Student: The target is an integrase core domain-containing protein from Streptomyces, possibly just one domain of it: MRERDITGVTRRKRRSLTRPAKKAVPAHDLIGRDFTAADPGLKLVGDITYIPTDKGWLYLATWLDLATREIVGYSMADHHRASLVVDALTMAAGRGRLQTGCIVHSDRGAEYTSDELRREISRLGLRQSMG

The starting binder is a nanobody, numbered sequentially along its chain: QVQLQESGGGLVQPGGSLRLSCAASGSISSFNALGWYRQAPGKQRELVAAIFIRGIPYYADSVKGRFTISRDNAKNTVYLQMNSLKPEDTAVYYCTAYDQSVDRYYWGQGTQVTVSS

Here is the predicted structure of the unmutated complex.
């Protein structure tokens, strides 16, 4: 168990306040443990990192391009709702970092199973993958 | 254990600039985040800026656009460039490093920044 110098939060499973999409079909794993890509903008991996602060948790969502190994979109918040990961993806798109049909891969965390993310992925012409 | 040593504090007029440095006794490349906190008299300590291991910065709203955090892993040093300083920036500034593997913050001793005419 982690030391309780993490302010404002007891240790628990990571969990989004955002509800998963009702009756949504889970996204299939399109990566098959192949975390490489030939060109930029073809495969991204999502991650959520957090640090404790004196005012609570600070969350960072990132999308990593598997070809360049660069973070192409990110978002920070004091919450871990779906908008955190959606805003990060929208940043990557707004910077022109995504090709049509780009695979965006994540775990099955509630932030990634949300309707909000699924709609944005569809709007951008991307393909969702989950491990 | 890493030790952190701040320098570069001092007295500056409003509108001026200072650059804080934080030298670490060991490698900083593996810390999940490096940062700067400040504490003004009678106030709680607050996070001012952080830089995550992947180089992505965070800034408190009160300093966004005026302060820039950066890191130099080769020199094991973290910097805070503070521009357009205001009297409300007056505080003791602390360098910090967070190591998630042991769930621990490391803190420097602090350096005083005073913005006054």
């Amino acid at each position: 168990m982690r030391e309780r110098d993490i302010t404002g939060v007891t240790r628990r499973k990571r969990r989004s306040l955002t509800r998963p999409a009702k009756k949504a079909v889970p996204a299939h794993d399109l990566i098959g443990r192949d975390f490489t890509a030939a060109d930029p903008g073809l495969k991204l991996v999502g991650d959520i990192t957090y640090i404790p602060t004196d005012k609570g948790w600070l969350y960072l969502a990132t999308w990593l391009d598997l070809a360049t190994r660069e973070i192409v979109g990110y978002s920070m918040a004091d919450h871990h709702r779906a908008s955190l990961v959606v805003d990060a993806l929208t940043m990557a798109a707004g910077r022109g970092r995504l090709q049509t049909g780009c695979i965006v891969h994540s775990d099955r965390g509630a932030e990634y199973t949300s309707d909000e993310l699924r709609r944005e992925i569809s709007r951008l012409g991307l393909r969702q993958s989950m491990g | 254990q890493v030790q952190l040593q701040e320098s570069g504090g001092g007295l500056v007029q409003p509108g001026g600039s200072l650059r804080l440095s934080c030298a670490a006794s060991g490698s900083i490349s593996s810390f999940n985040a490096l940062g700067w906190y400040r504490q003004a008299p009678g106030k709680q300590r607050e996070l001012v800026a952080a830089i995550f291991i992947r180089g992505i910065p965070y800034y408190a709203d009160s300093v966004k656009g005026r302060f820039t955090i950066s890191r130099d892993n080769a020199k094991n040093t973290v910097y805070l460039q503070m521009n357009s300083l205001k009297p409300e920036d007056t505080a003791v500034y602390y360098c910090t490093a967070y190591d998630q593997s042991v769930d621990r913050y490391y803190w420097g001793q602090g350096t005083q920044v005073t913005v006054s005419s």

Tutor: All the structures and binding effects we discuss are computed predictions, not experimental measurements.

Student: Binder Y105, in CDR3, rests against target P52 and hydrogen-bonds to its backbone. Does Y105I make a better or a worse binder?

Tutor: Neither; predicted binding stays comparable. Isoleucine keeps the packing but loses the hydrogen bond. Binder Y37 now bonds to that backbone, and binder Y98 reaches target Y50 and W57, which may compensate. The starting design remains our template, the best design so far.

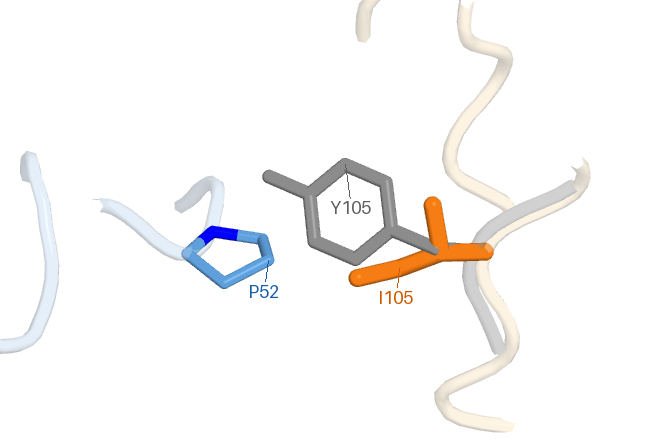
Y105I beside target P52, with the old binder laid onto the new pose; the old side chain is gray, the new one orange and target residues blue. The close-ups each come from a single predicted structure, whose polar contacts are dashed; some don't hold up in repeat predictions, and the text doesn't count them.

Student: In CDR2, binder R54 touches target I71, binder I56 meets target L60, I71, Y74 and M76, and binder Y58 covers target L58 and M76. Binder D103 has no steady partner. Is binding worse or better with R54G+I56M+Y58I+D103P?

Tutor: Far worse, by prediction, with no reliable placement on the target. Disturbing three neighboring contacts probably spoils the hydrophobic fit, but this mutant cannot single out a cause.

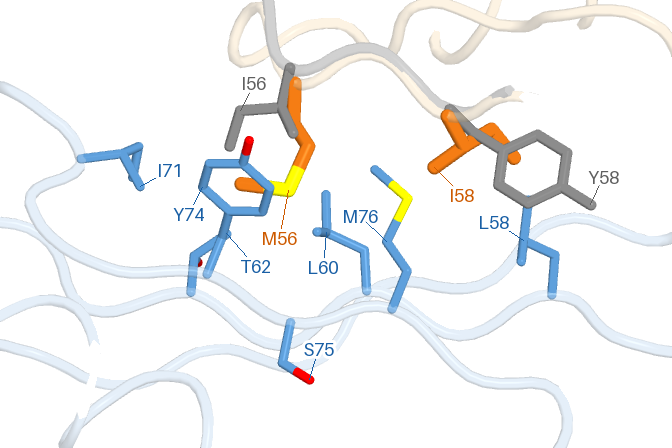
I56M+Y58I laid onto the template's pose, near target L58, L60, I71, Y74 and M76.

Student: If we introduce just Y58V, replacing the ring against target L58 and M76, should we expect improvement?

Tutor: No, expect a steep decline, with no trustworthy bound structure. Valine is hydrophobic but short, so this patch likely needs the reach and broad face of the ring. We keep tyrosine.

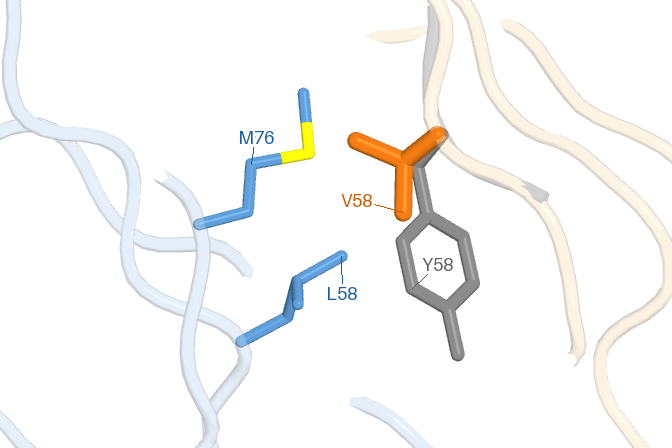
Y58V laid onto the template's pose, beside target L58 and M76.

Student: Binder R54 leans on target I71, binder Q100 grazes target Y50, and binder I53 and D103 make no lasting contact. Does the I53V+R54Y+Q100K+D103P mutant bind more tightly than the template?

Tutor: Yes, it is predicted to bind more tightly, and it becomes the template. Binder Y54 covers target L64 as well as I71, while binder K100 forms a salt bridge with target D47 and a hydrogen bond to the backbone of target I48. Binder V53 and P103 have no steady partners.

The pose also shifts: binder Y37 engages target I51 and P52 as binder Y98 leaves them. An aromatic ring plausibly suits the leucine and isoleucine better than charged arginine does, but no substitution can take sole credit.

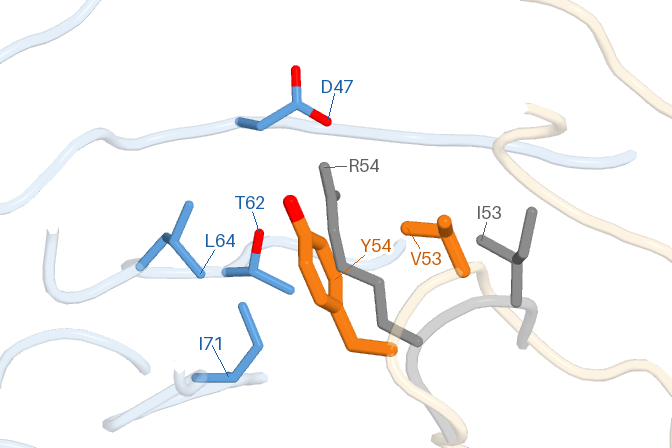
I53V+R54Y with target D47, T62, L64 and I71.

Student: Binder A33 now brushes target I51, binder G35 has no steady contact, binder Y54 covers target L64 and I71, and binder Y98 meets target T49. What does A33L+G35M+Y54H+Y98I do to affinity?

Tutor: It lowers predicted affinity sharply, leaving no dependable pose. Enlarging two small CDR1 residues may cause crowding, and replacing two tyrosines may cost packing; these effects cannot be separated.

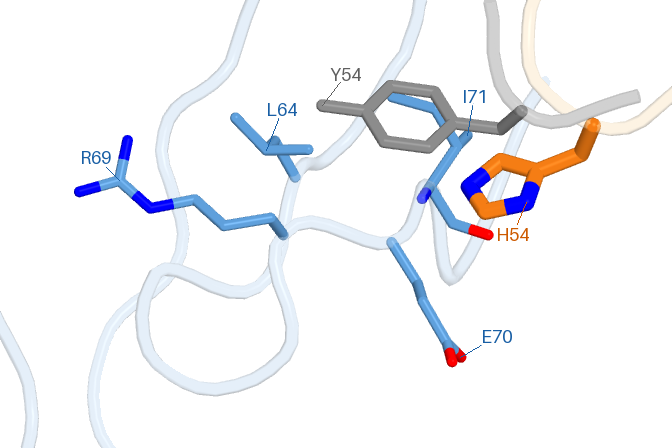
Y54H with target L64, R69, E70 and I71.

Student: Binder V102, in CDR3, has no regular contact with the target. Does V102E make the binder better or worse?

Tutor: Neither; it is modelled as comparable. Glutamate finds no partner either, which probably explains why its charge is tolerated. The template keeps valine.

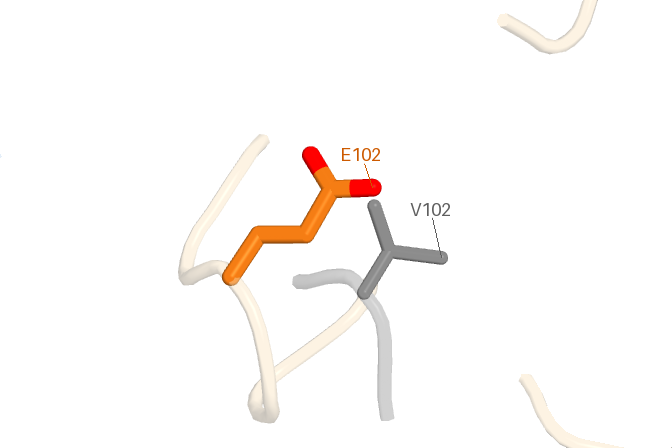
V102E, with no target residue close enough to draw.

Student: Binder F52, in CDR2, sits against target T49, L60 and M76. Is binding worse or better with F52Q?

Tutor: Much worse in the prediction, and the binder cannot be placed with confidence. A polar amide is presumably a poor replacement for a ring on this largely hydrophobic surface.

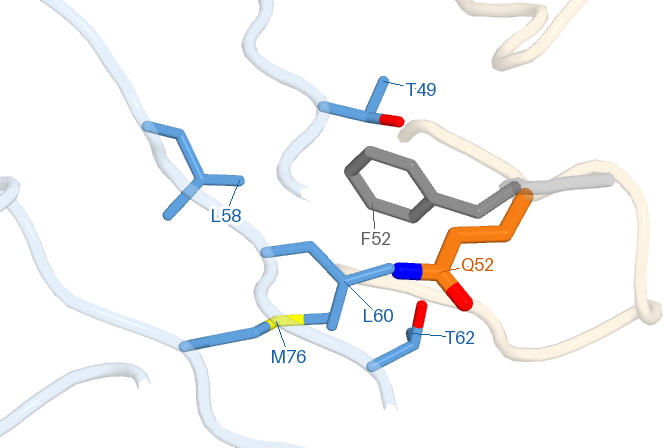
F52Q laid onto the template's pose, among target T49, L58, L60, T62 and M76.

Student: If we replace that same ring through F52I, should we expect improvement?

Tutor: No, expect a decline, though a smaller one than with glutamine. Isoleucine touches target I51 and L60 but gives up T49 and M76. The pose moves, and binder R45 gains a salt bridge with target D54 while binder Y37 loses its bond to target P52. Hydrophobicity alone seems insufficient, so phenylalanine stays.

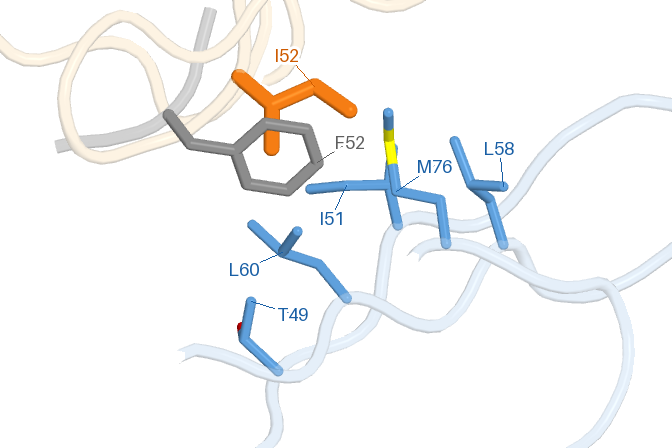
F52I among target T49, I51, L58, L60 and M76.

Student: Binder A50, in CDR2, only skims target I51. Does the A50S mutant bind more tightly than the template?

Tutor: No, about as tightly, by prediction. Serine skims the same residue. In a shifted pose, binder L47 gains a backbone hydrogen bond to target D54, while the binder's K100 salt bridge is among the losses. The exchanges appear to balance, and alanine stays.

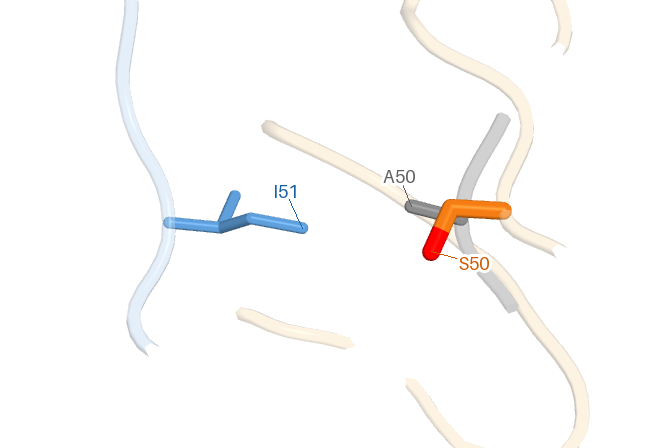
A50S beside target I51.

Student: Binder G35, in CDR1, makes no stable contact. What does G35R do to affinity?

Tutor: It greatly lowers computed affinity, and no convincing complex emerges. Direct contacts don't explain that. There may simply be no room for a long side chain, which would also fit the earlier mutant containing G35M.

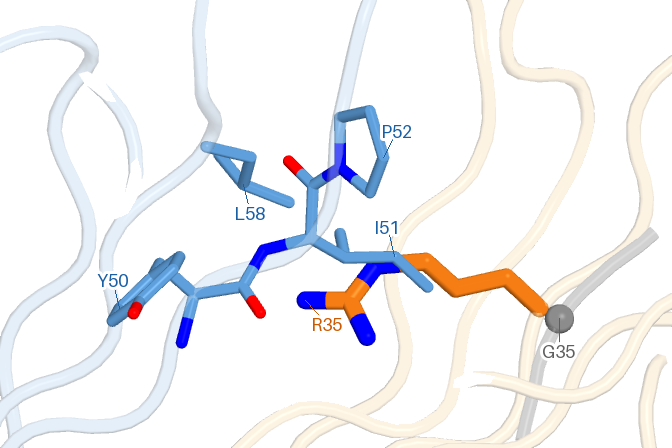
G35R laid onto the template's pose, near target Y50, I51, P52 and L58.

Student: In this template, binder Y105 lies against target I51, P52 and W57 and hydrogen-bonds to the backbone of target Y50. Does Y105L give a better or a worse binder?

Tutor: A better one, as modelled, and it becomes the template. Leucine keeps only the contact with target P52, but the binder resettles. Binder N32 hydrogen-bonds to target T49, binder L47 makes a backbone hydrogen bond to target D54, and binder Y98 replaces Y37 against target I51. The binder's K100 salt bridge is lost.

The smaller side chain may let its neighbors fit better. Y105I is neutral in the starting design, so shape or the surrounding sequence probably matters too.

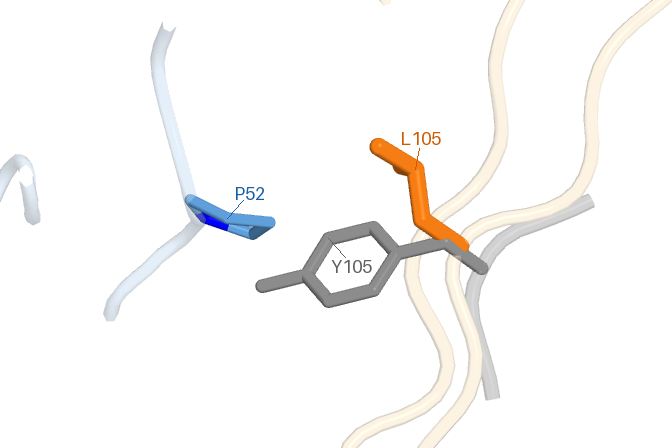
Y105L beside target P52, with the old binder laid onto the new pose.

Student: Binder N32 bonds to target T49, and binder F52 now spans target T49, I51, L58, L60 and M76. Binder Y54 covers target L64 and I71, and binder L105 meets target P52. Is binding worse or better with N32H+F52Y+Y54F+L105I?

Tutor: The prediction is far worse. Binder H32 loses the hydrogen bond, binder Y52 misses target I51 and L58, and binder Y98 leaves target P52 and W57. Binder F54 and I105 retain their positions' contacts, and the K100 salt bridge returns. That casts suspicion on N32H and F52Y, though neither is tested alone.

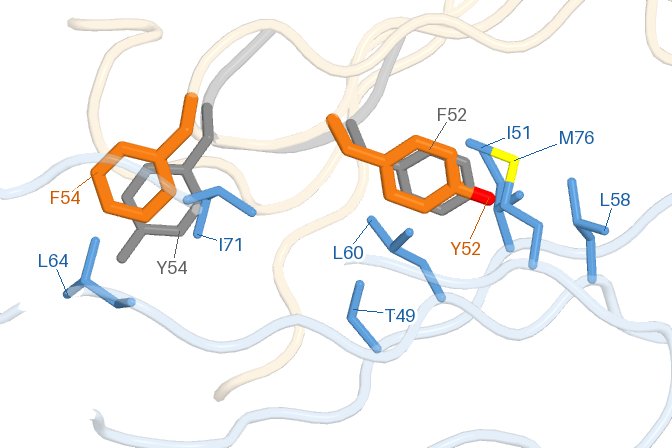
F52Y+Y54F with target T49, I51, L58, L60, L64, I71 and M76.

Student: Binder Y54 touches target L64 and I71, and binder I56 touches target L60, I71 and Y74. Binder Y98 spans target Y50, I51, P52 and W57, with binder K100 also on Y50. Should we expect improvement from Y54F+I56F+Y98H+K100R?

Tutor: No, expect a large decline, with no pose reliable enough to read contacts from. Phenylalanine could be too bulky at binder position 56, or histidine too small and polar at 98, but the cause is unresolved.

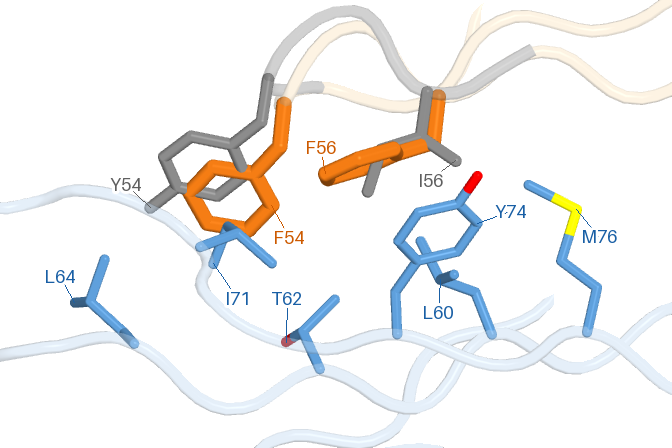
Y54F+I56F with target L60, T62, L64, I71, Y74 and M76.

Student: Binder F31, in CDR1, has no consistent target contact. Does the F31I mutant bind more tightly than the template?

Tutor: Yes, tighter binding is predicted, and this becomes the template. Isoleucine has no consistent contact either, but neighboring binder N32 gains a hydrogen bond to the backbone of target Y50. The benefit may be indirect, through how the loop sits.

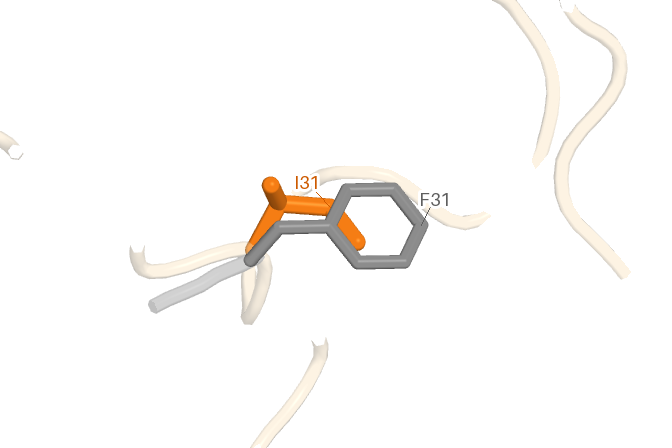
F31I, with no target residue near enough to show.

Student: Binder L105 rests on target P52. What does L105M do to affinity?

Tutor: Nothing meaningful; predicted affinity holds steady. Methionine rests on the same proline, suggesting that a similarly sized hydrophobic chain can do the job. The template keeps leucine.

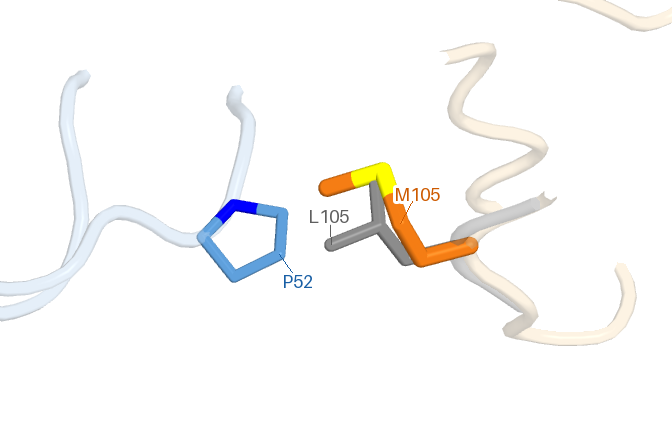
L105M beside target P52.

Student: At that same contact with target P52, does L105P make a better or a worse binder?

Tutor: A worse one, by prediction. The new proline hardly reaches target P52. Binder N32 loses its bond to target Y50, and binder Y98 loses target Y50 and W57, although the binder's K100 salt bridge reappears. Proline's short reach and constrained backbone probably unsettle CDR3.

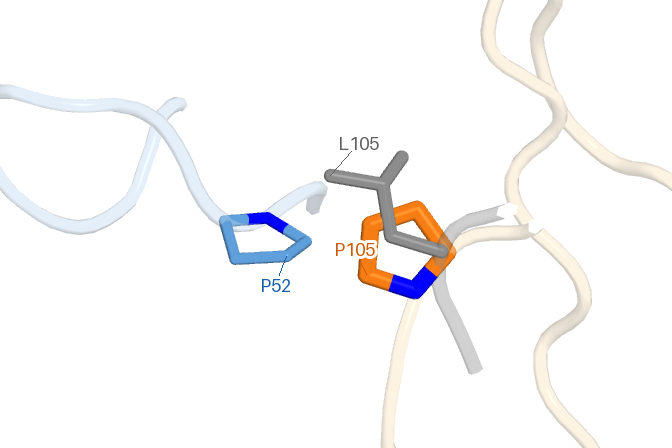
L105P beside target P52.

Student: Binder Y98, in CDR3, lies across target Y50, I51, P52 and W57. Is binding worse or better with Y98P?

Tutor: It is expected to be far worse, and the binder's placement becomes uncertain. Proline removes a broad aromatic surface and a backbone hydrogen-bond donor, so both packing and loop shape may suffer. Tyrosine stays.

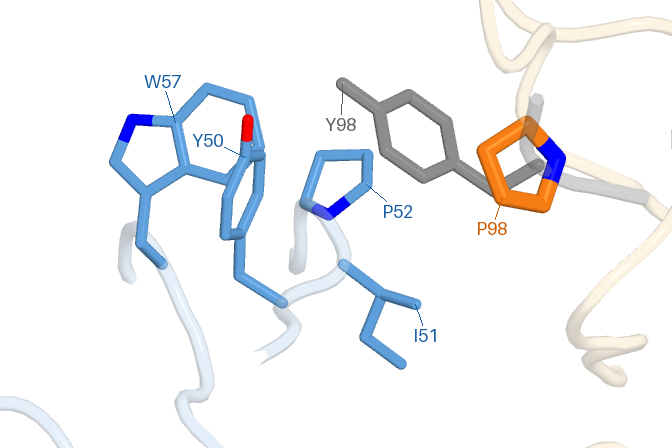
Y98P laid onto the template's pose, near target Y50, I51, P52 and W57.

Student: Which design is best overall?

Tutor: The one carrying F31I+I53V+R54Y+Q100K+D103P+Y105L. It is predicted to bind far better than the start, with a confidently modelled interface: QVQLQESGGGLVQPGGSLRLSCAASGSISSINALGWYRQAPGKQRELVAAIFVYGIPYYADSVKGRFTISRDNAKNTVYLQMNSLKPEDTAVYYCTAYDKSVPRLYWGQGTQVTVSS

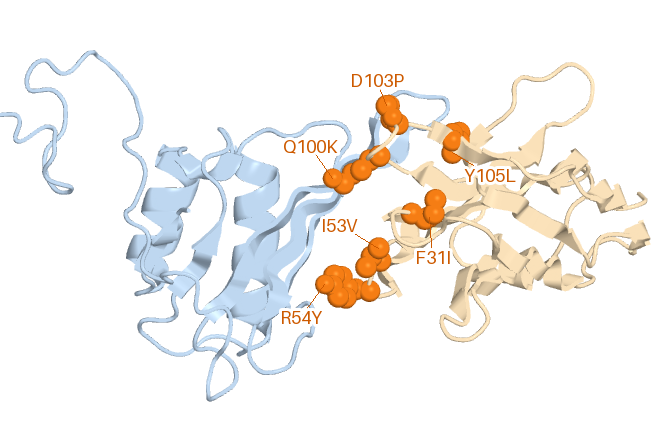
The whole final complex, with the target pale blue, the binder pale orange and side chains that differ from the start as orange spheres.

Student: What does this target want from a binder?

Tutor: The predictions favor broad hydrophobic coverage of its strands. In CDR2, that means binder F52 over target T49, I51, L58, L60 and M76, and the binder's Y58 ring over target L58 and M76. Binder Y54 and I56 extend the coverage to target L64, I71 and Y74, though neither is tested alone. In CDR3, they favor aromatic Y98 across target Y50, I51, P52 and W57, with leucine or methionine at binder position 105 against target P52.

Hydrogen bonds complete the favored interface: binder N32 to target T49 and Y50, apparently helped by binder I31, and binder framework residues Y37 and L47 to target P52 and D54, respectively. The salt bridge to target D47 appears dispensable.

The predictions argue against giving up the rings at binder positions 52 and 58, putting proline at 98 or 105, or placing a long side chain such as arginine at 35.